# Substitutions at a nanobody interface with Mediator subunit 31

A glutamate stands out among the largely nonpolar and aromatic side chains of a helical site on Mediator of RNA polymerase II transcription subunit 31, the target of this nanobody. Nothing here comes from an assay: all structures and effects on binding are a model's predictions.

Target sequence: MDTLPTDDIRFQIELEFIQCLASPSYLNHLAINKYFDDPAFLNYLKYLKYWKKPEYARYVNYPHALTFLDLLDDEKFRQMIAHDTFRDMVHQQQGLHWMHYLNNRTKAKMAAAESE

Starting nanobody: QVQLVESGGGLVQAGGSLRLSCAASGRTFSILAMGWFRQAQGKEREFVATIMWSTGRTYYTNSVKGRFTISRDDATNTVYLQMNSLKPEDTAIYYCAAYALAYDPALGFLVIRRYWGQGTQVTVSS

Predicted complex (target, then binder):
């Protein structure tokens, strides 16, 4: 563990980042802090699409994070998620999706995402 | 791109406590994780603790579990290491580390890079 992260460390950090994309509050944070204005960041999001492969996707606790990763390709979505009312609408729709899964981890993660 | 400033080191007797701080500045919006490493004289730099920035999930090396606690303050981009029950073998230079997205000209996009602070000396006497 000298200068660059090993593959294991990179894997863990990327997994944590991917799972944060399930949070409309985190997407809003990225938008208002102008992350989407940086083409290099947008290219990083494209690089992260490899997590959609089955051998990586099985580690993702929130499958809709990968759906949001795809939606972030859309400039209009990136612009809209900066607005609090749109963020809250996406959050409400996400809550309805979670009604089908009804698990303790999901509820705990949703509560954490809502705490900002 | 990311600058790290550690503080809180010093001399303490065995069994004592110290609290290290590390403040990040620069392109802090790209920080994904922060942590602590240490280097005793004549030894390689070793991992101590890491905290994932967005989730708060923490990881520790075995020799410090139960004695050290890593925490963060999101508002100030500061990471802390509370060190309790210090032993002489904890004597080292403690380095703050940050893992942040940075542009790699060879690859043409962002990659995760690790940035180091200058270090703070912790000395635990018998």
């Amino acid at each position: 563990m000298d200068t660059l992260p090993t593959d294991d460390i990179r894997f863990q950090i990327e997994l944590e980042f991917i799972q944060c994309l399930a949070s409309p509050s985190y997407l809003n944070h990225l938008a208002i802090n102008k992350y989407f204005d940086d083409p290099a960041f947008l290219n990083y999001l494209k690089y992260l699409k490899y997590w959609k492969k089955p051998e990586y996707a099985r580690y993702v606790n929130y499958p809709h994070a990968l759906t949001f990763l795809d939606l972030l390709d859309d400039e209009k979505f990136r612009q809209m998620i900066a607005h609090d009312t749109f963020r809250d609408m996406v959050h409400q729709q996400q809550g309805l999706h979670w009604m089908h899964y009804l698990n303790n981890r999901t509820k705990a993660k949703m509560a954490a995402a809502e705490s900002e | 791109q990311v600058q790290l400033v550690e503080s809180g080191g010093g001399l303490v007797q065995a069994g004592g406590s110290l609290r290290l701080s590390c403040a990040a500045s620069g392109r802090t919006f790209s920080i994904l994780a922060m942590g602590w490493f240490r280097q005793a004289q004549g030894k390689e730099r070793e991992f101590v603790a890491t905290i994932m920035w967005s989730t708060g999930r923490t990881y520790y090396t075995n020799s410090v579990k139960g004695r050290f606690t890593i925490s963060r303050d999101d508002a100030t981009n500061t990471v802390y290491l509370q060190m309790n029950s210090l032993k002489p073998e904890d004597t080292a230079i403690y380095y703050c580390a940050a893992y942040a997205l940075a542009y790699d000209p060879a690859l043409g996009f962002l990659v995760i890079r690790r940035y180091w602070g200058q270090g703070t000396q912790v000395t635990v006497s018998s």

Numbering is sequential along each chain and follows no antibody scheme. The glutamate, target E16, initially meets binder M52, T55 and R57 in CDR2. Nearby, target I13 touches all three binder loops, while CDR3 also covers target A40, F41 and Y44. Each round alters the reference, the best design so far, beginning with the starting nanobody.

## Round 1: L32F/Y99W

The predicted effect of L32F/Y99W is negative. In the reference, both binder residues lie against target I13, and Y99 also reaches target P5 and I9. Larger rings may crowd this patch, although the variant cannot be placed reliably.

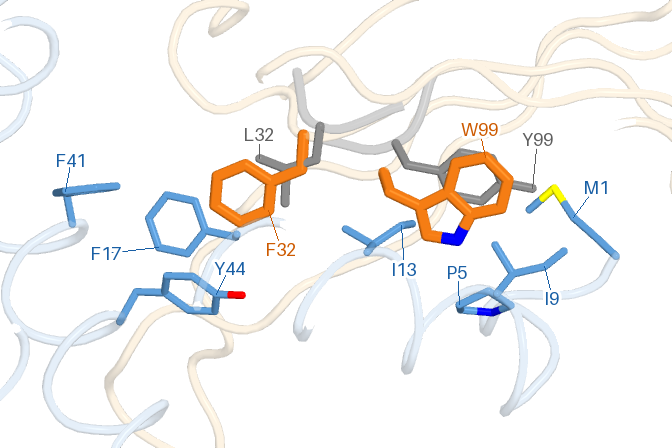
Y99W and L32F near target P5, I9 and I13, with old side chains gray, new ones orange and target residues blue. Throughout, dashed lines are the polar contacts of just the one model drawn; the description keeps to bonds found in a majority of the models.

## Round 2: L32F/A33G/I112V/R113L

L32F/A33G/I112V/R113L is expected to reduce affinity. Binder L32, A33 and I112 surround target I13, and binder R113 rests on target L4. The fit around I13 may suffer, but the new pose is uncertain and no substitution is isolated.

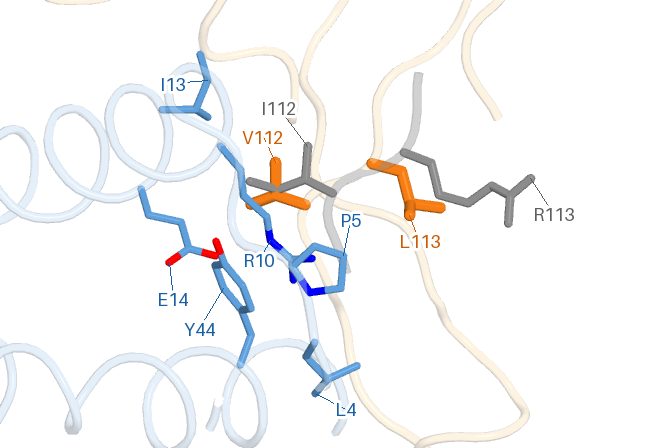
I112V and R113L near target L4, P5, I13 and E14.

## Round 3: R57Q

R57Q has a negative predicted effect. The arginine forms a salt bridge with target E16, which neutral glutamine cannot reproduce. Lost charge pairing is the likely cause, though the glutamine's contacts are unresolved.

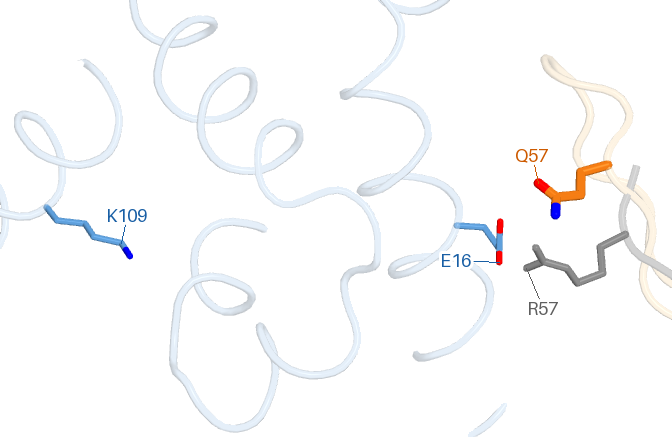
R57Q with target E16 and K109.

## Round 4: S30I/L101A

Together, S30I/L101A are expected to reduce affinity. Binder S30 only grazes target Y35, whereas binder L101 lies against target F41 and Y44. Alanine may leave those rings uncovered, but no dependable pose confirms this.

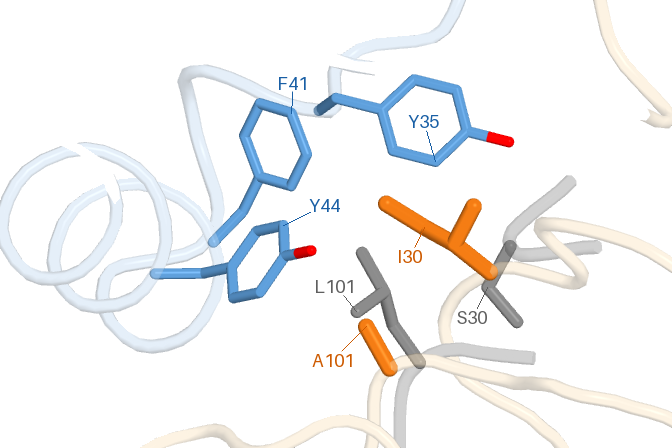
S30I and L101A beside target Y35, F41 and Y44.

## Round 5: M52D/T55S

For M52D/T55S, the predicted effect is strongly negative. The methionine spans target Q12, I13 and E16, and the threonine hydrogen-bonds to E16. The variant's placement is unclear, but aspartate would remove nonpolar surface and could repel the glutamate.

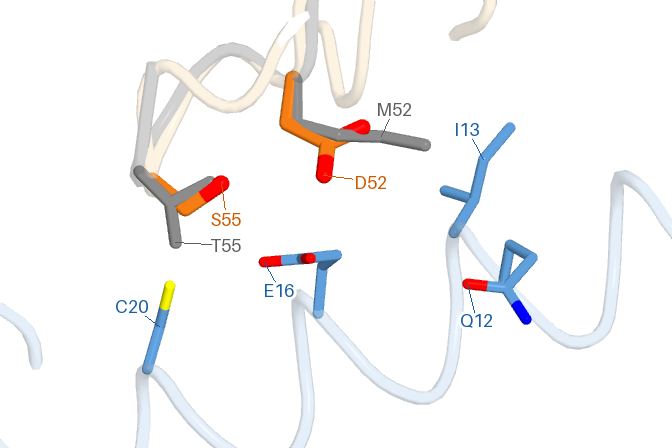
M52D and T55S overlaid on the reference pose, near target Q12, I13, E16 and C20.

## Round 6: R27N/L32I/L101S/I112P

R27N/L32I/L101S/I112P is expected to reduce affinity sharply. Binder R27 has no stable partner, but the other replaced residues cover target I13 or F41 and Y44. Serine sheds hydrophobic surface and proline may distort CDR3, both inferences without a reliable pose.

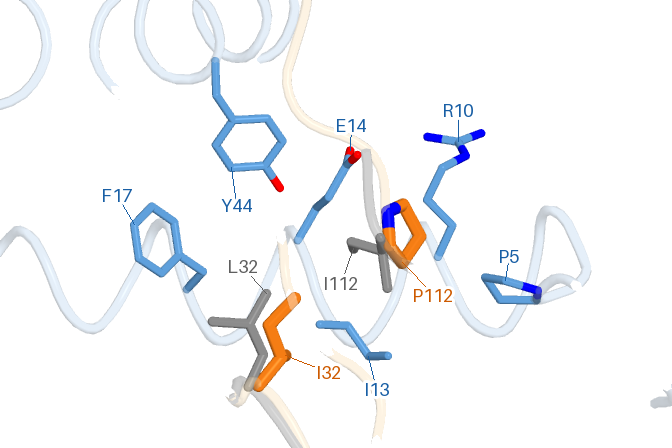
I112P and L32I overlaid on the reference pose, near target P5, I13, E14 and F17.

## Round 7: L101F/R113W

The predicted effect of L101F/R113W is negative. Aromatic rings replace the leucine against target F41 and Y44 and the arginine against target L4. Their new contacts are undetermined, and either could be responsible.

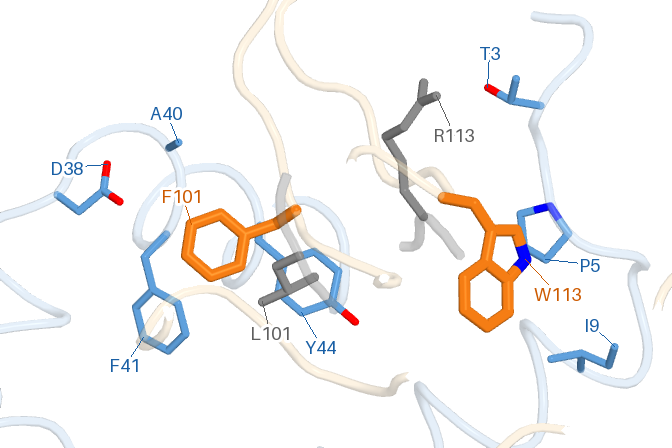
L101F and R113W with target T3, P5, F41 and Y44.

## Round 8: Y103S

Y103S is expected to reduce affinity. The tyrosine covers target A40, and serine is probably too short to do so, although the model settles on no clear arrangement.

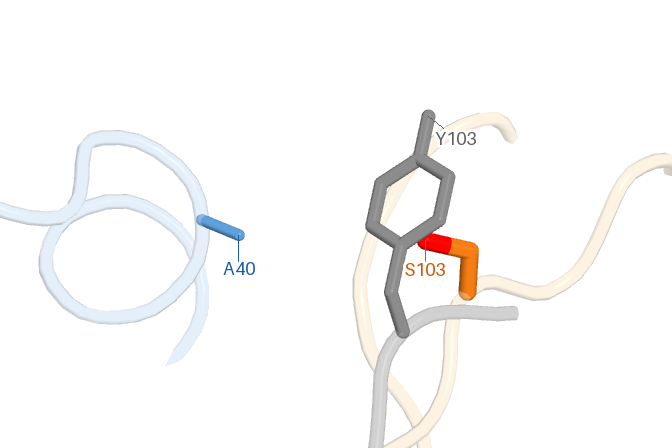
Y103S beside target A40.

## Round 9: L101V

L101V has a strongly negative predicted effect. Valine branches closer to the backbone than leucine and may fit poorly against target F41 and Y44, though its pose is doubtful. Length alone seems insufficient as an explanation, since the alanine variant in round 4 loses less.

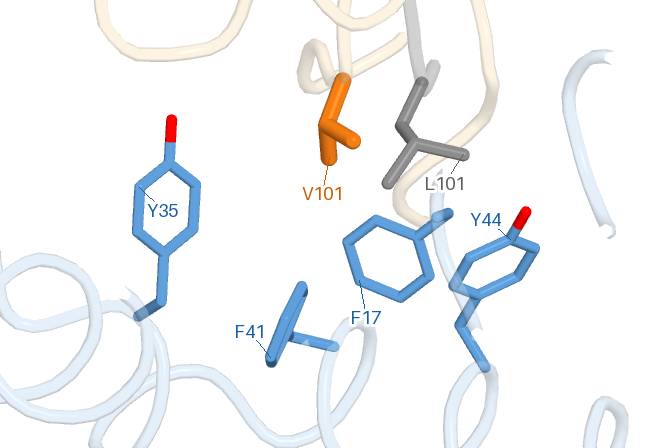
L101V among target F17, Y35, F41 and Y44.

## Round 10: M52Y/L107P

M52Y/L107P is expected to enhance affinity greatly, and the variant becomes the reference. Tyrosine retains methionine's contacts with target Q12, I13 and E16, perhaps offering them a broader, more rigid surface. Binder position 107 has no lasting contact before or after, but proline could stiffen CDR3, so the credit cannot be assigned.

Elsewhere, binder S54 gains contact with target C20, and binder Y103 touches and hydrogen-bonds to target D38. Binder A33 and F109 lose their packing against target I13 and Y47, respectively.

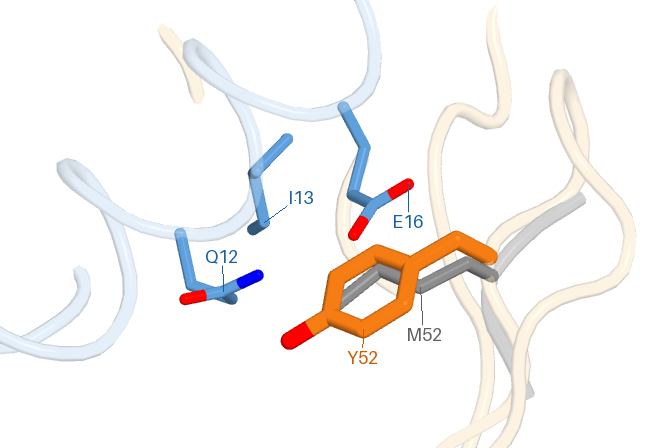
M52Y against target Q12, I13 and E16.

## Round 11: Y52N/R57I/F109Y/R114N

With Y52N/R57I/F109Y/R114N, the predicted effect is strongly negative. The set removes the ring over target I13 and the salt bridge to target E16, and replaces an arginine hydrogen-bonded to target T3. Binder F109 only brushes target A40. No trustworthy pose emerges, but the combined losses plausibly account for the result.

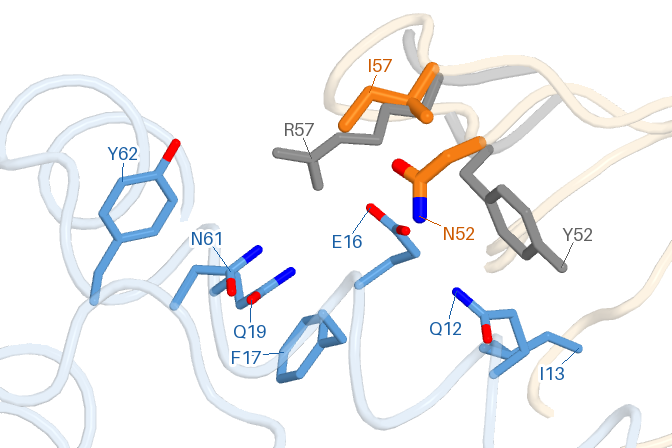
Y52N and R57I overlaid on the reference pose, near target Q12, I13 and E16.

## Round 12: A33S/W53I/S54F/L101F

A33S/W53I/S54F/L101F has a positive predicted effect, and all four substitutions are carried forward. Binder F54 keeps serine's contacts with target C20 and Y26 and adds target S25. Binder F101 retains target F41 and Y44 and extends to target F17. Binder position 33 stays marginal, position 53 still lacks a steady partner, and binder Y52 loses target Q12.

Wider aromatic packing is a reasonable explanation. However, L101F also appears in the unfavorable round 7, so its own contribution remains open.

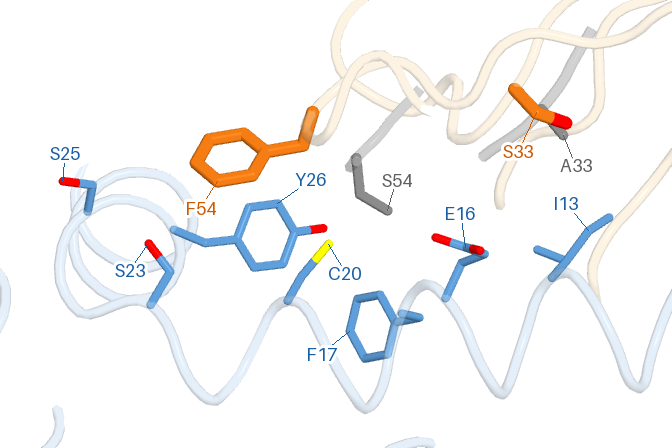
S54F and A33S with target I13, C20, S25 and Y26.

## Round 13: S30K/Y52N/Y99N/F109I

S30K/Y52N/Y99N/F109I is expected to reduce affinity markedly. Both tyrosines lose their packing on target I13: binder N52 only skims target E16 and C20, while binder N99 hydrogen-bonds to E16. Binder positions 30 and 109 make little or no contact in either design.

The pose shifts, moving the backbone hydrogen bond of binder F29 from target Y35 to target H29. Binder L32 leaves I13, and binder R57 loses its salt bridge. The new polar contact apparently cannot replace the aromatic cover.

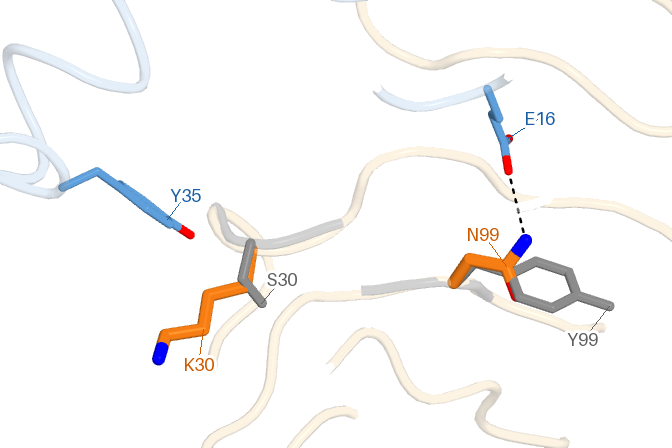
Y99N and S30K near target E16 and Y35, with the old binder overlaid on the new pose.

## Round 14: F109R

F109R is expected to enhance affinity and enters the reference. Where phenylalanine scarcely reaches target A40, arginine lies along target N43, Y44 and Y47. Its long, flexible chain and flat, charged tip probably suit this surface of amide and tyrosine groups.

Binder L110 gains a backbone hydrogen bond with target A40 but leaves target Y44, and binder Y103 releases target D38. The net predicted gain here belongs to a single substitution.

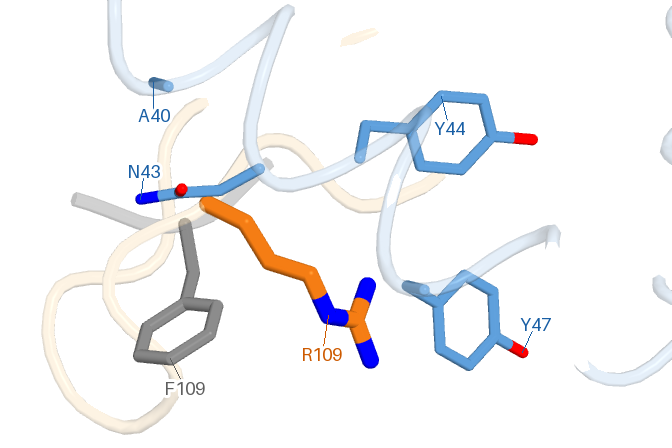
F109R beside target A40, N43, Y44 and Y47.

## Round 15: F29H/F101H/G108R/R109Y

The predicted effect of F29H/F101H/G108R/R109Y is strongly negative. Binder F101 sits among target F17, Y35, F41 and Y44, where histidine may be too polar. Binder F29 and G108 make backbone hydrogen bonds to target Y35 and N43, respectively. Replacing the glycine and its neighboring arginine could reshape CDR3, but the resulting geometry is uncertain.

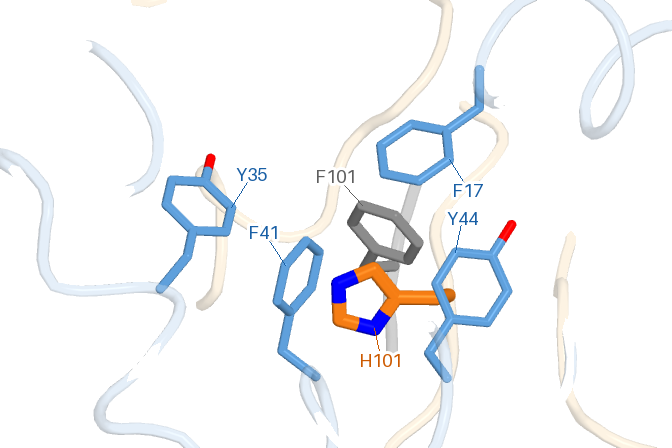
F101H among target F17, Y35, F41 and Y44.

## Round 16: F29M/F54R/Y59R/R109W

F29M/F54R/Y59R/R109W is expected to reduce affinity substantially. It removes the binder's ring against target Y26, a tyrosine hydrogen-bonded to target E16, and the arginine along target N43, Y44 and Y47. Methionine could in principle keep the backbone bond to target Y35. Without a credible pose, the cause stays unresolved.

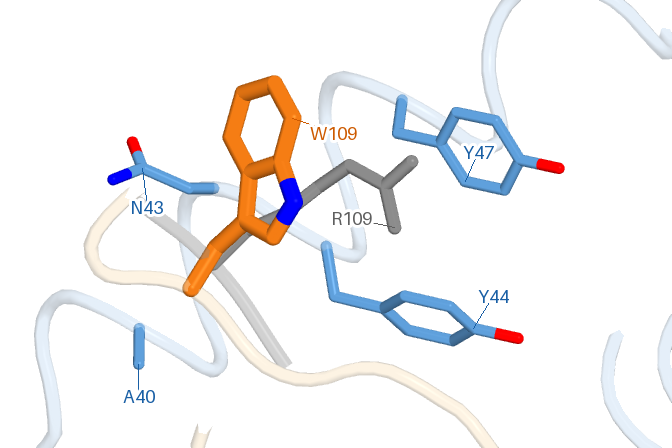
R109W beside target A40, N43, Y44 and Y47.

## Round 17: Y52S/F54V/T55N/R109Y

Y52S/F54V/T55N/R109Y has a strongly negative predicted effect. Smaller side chains replace the CDR2 rings over target I13, E16 and Y26, while binder T55 has only slight contacts to lose. Reduced packing and the loss of binder R109 may both matter, though the variant's own contacts cannot be established.

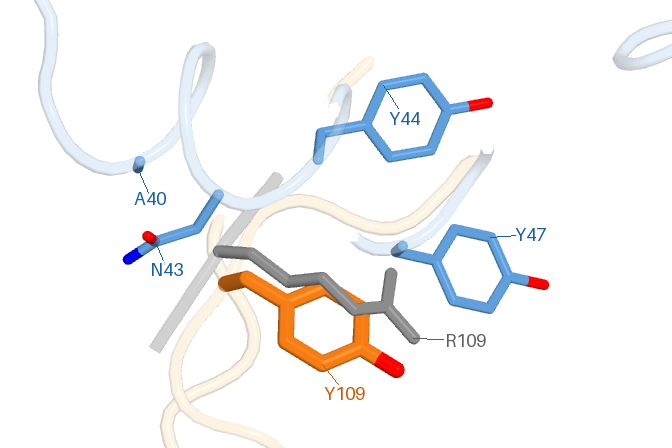
R109Y beside target A40, N43, Y44 and Y47.

## The resulting design: A33S/M52Y/W53I/S54F/L101F/L107P/F109R

The best design is the reference from round 14, which also carries the substitutions of rounds 10 and 12. Its interface is modelled with confidence, and its predicted advantage over the start is large.

Final sequence: QVQLVESGGGLVQAGGSLRLSCAASGRTFSILSMGWFRQAQGKEREFVATIYIFTGRTYYTNSVKGRFTISRDDATNTVYLQMNSLKPEDTAIYYCAAYAFAYDPAPGRLVIRRYWGQGTQVTVSS

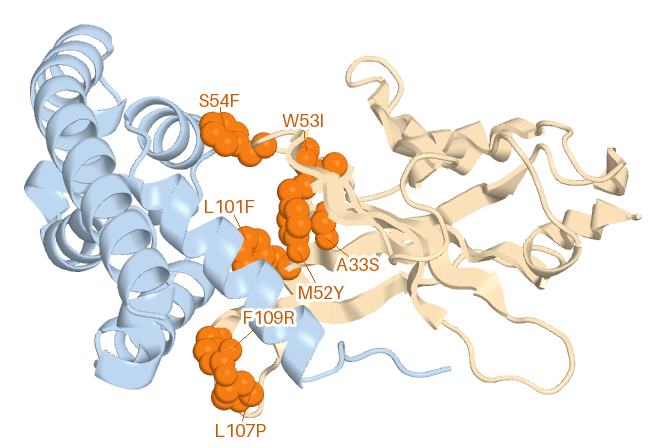
The final complex, with the target pale blue, the binder pale orange and side chains that differ from the start as orange spheres.

## What the target asks of a binder

The predictions favor nonpolar cover over target I13, supplied by binder L32, Y52, Y99 and I112, alongside a positive charge at binder 57 and a hydrogen-bond donor at 59 for target E16. They also favor a large hydrophobic side chain at binder 101 facing target F17, F41 and Y44, with binder Y103 and L110 over target A40. Arginine is preferred to phenylalanine at binder 109, along target N43, Y44 and Y47. A ring at binder 54 appears to suit target Y26, although it is never tested alone.

Single substitutions argue against glutamine at binder 57, valine at 101 and serine at 103. Combined ones suggest avoiding small polar or acidic residues at binder 52, polar residues at 101, and extra bulk at 32 and 99 together.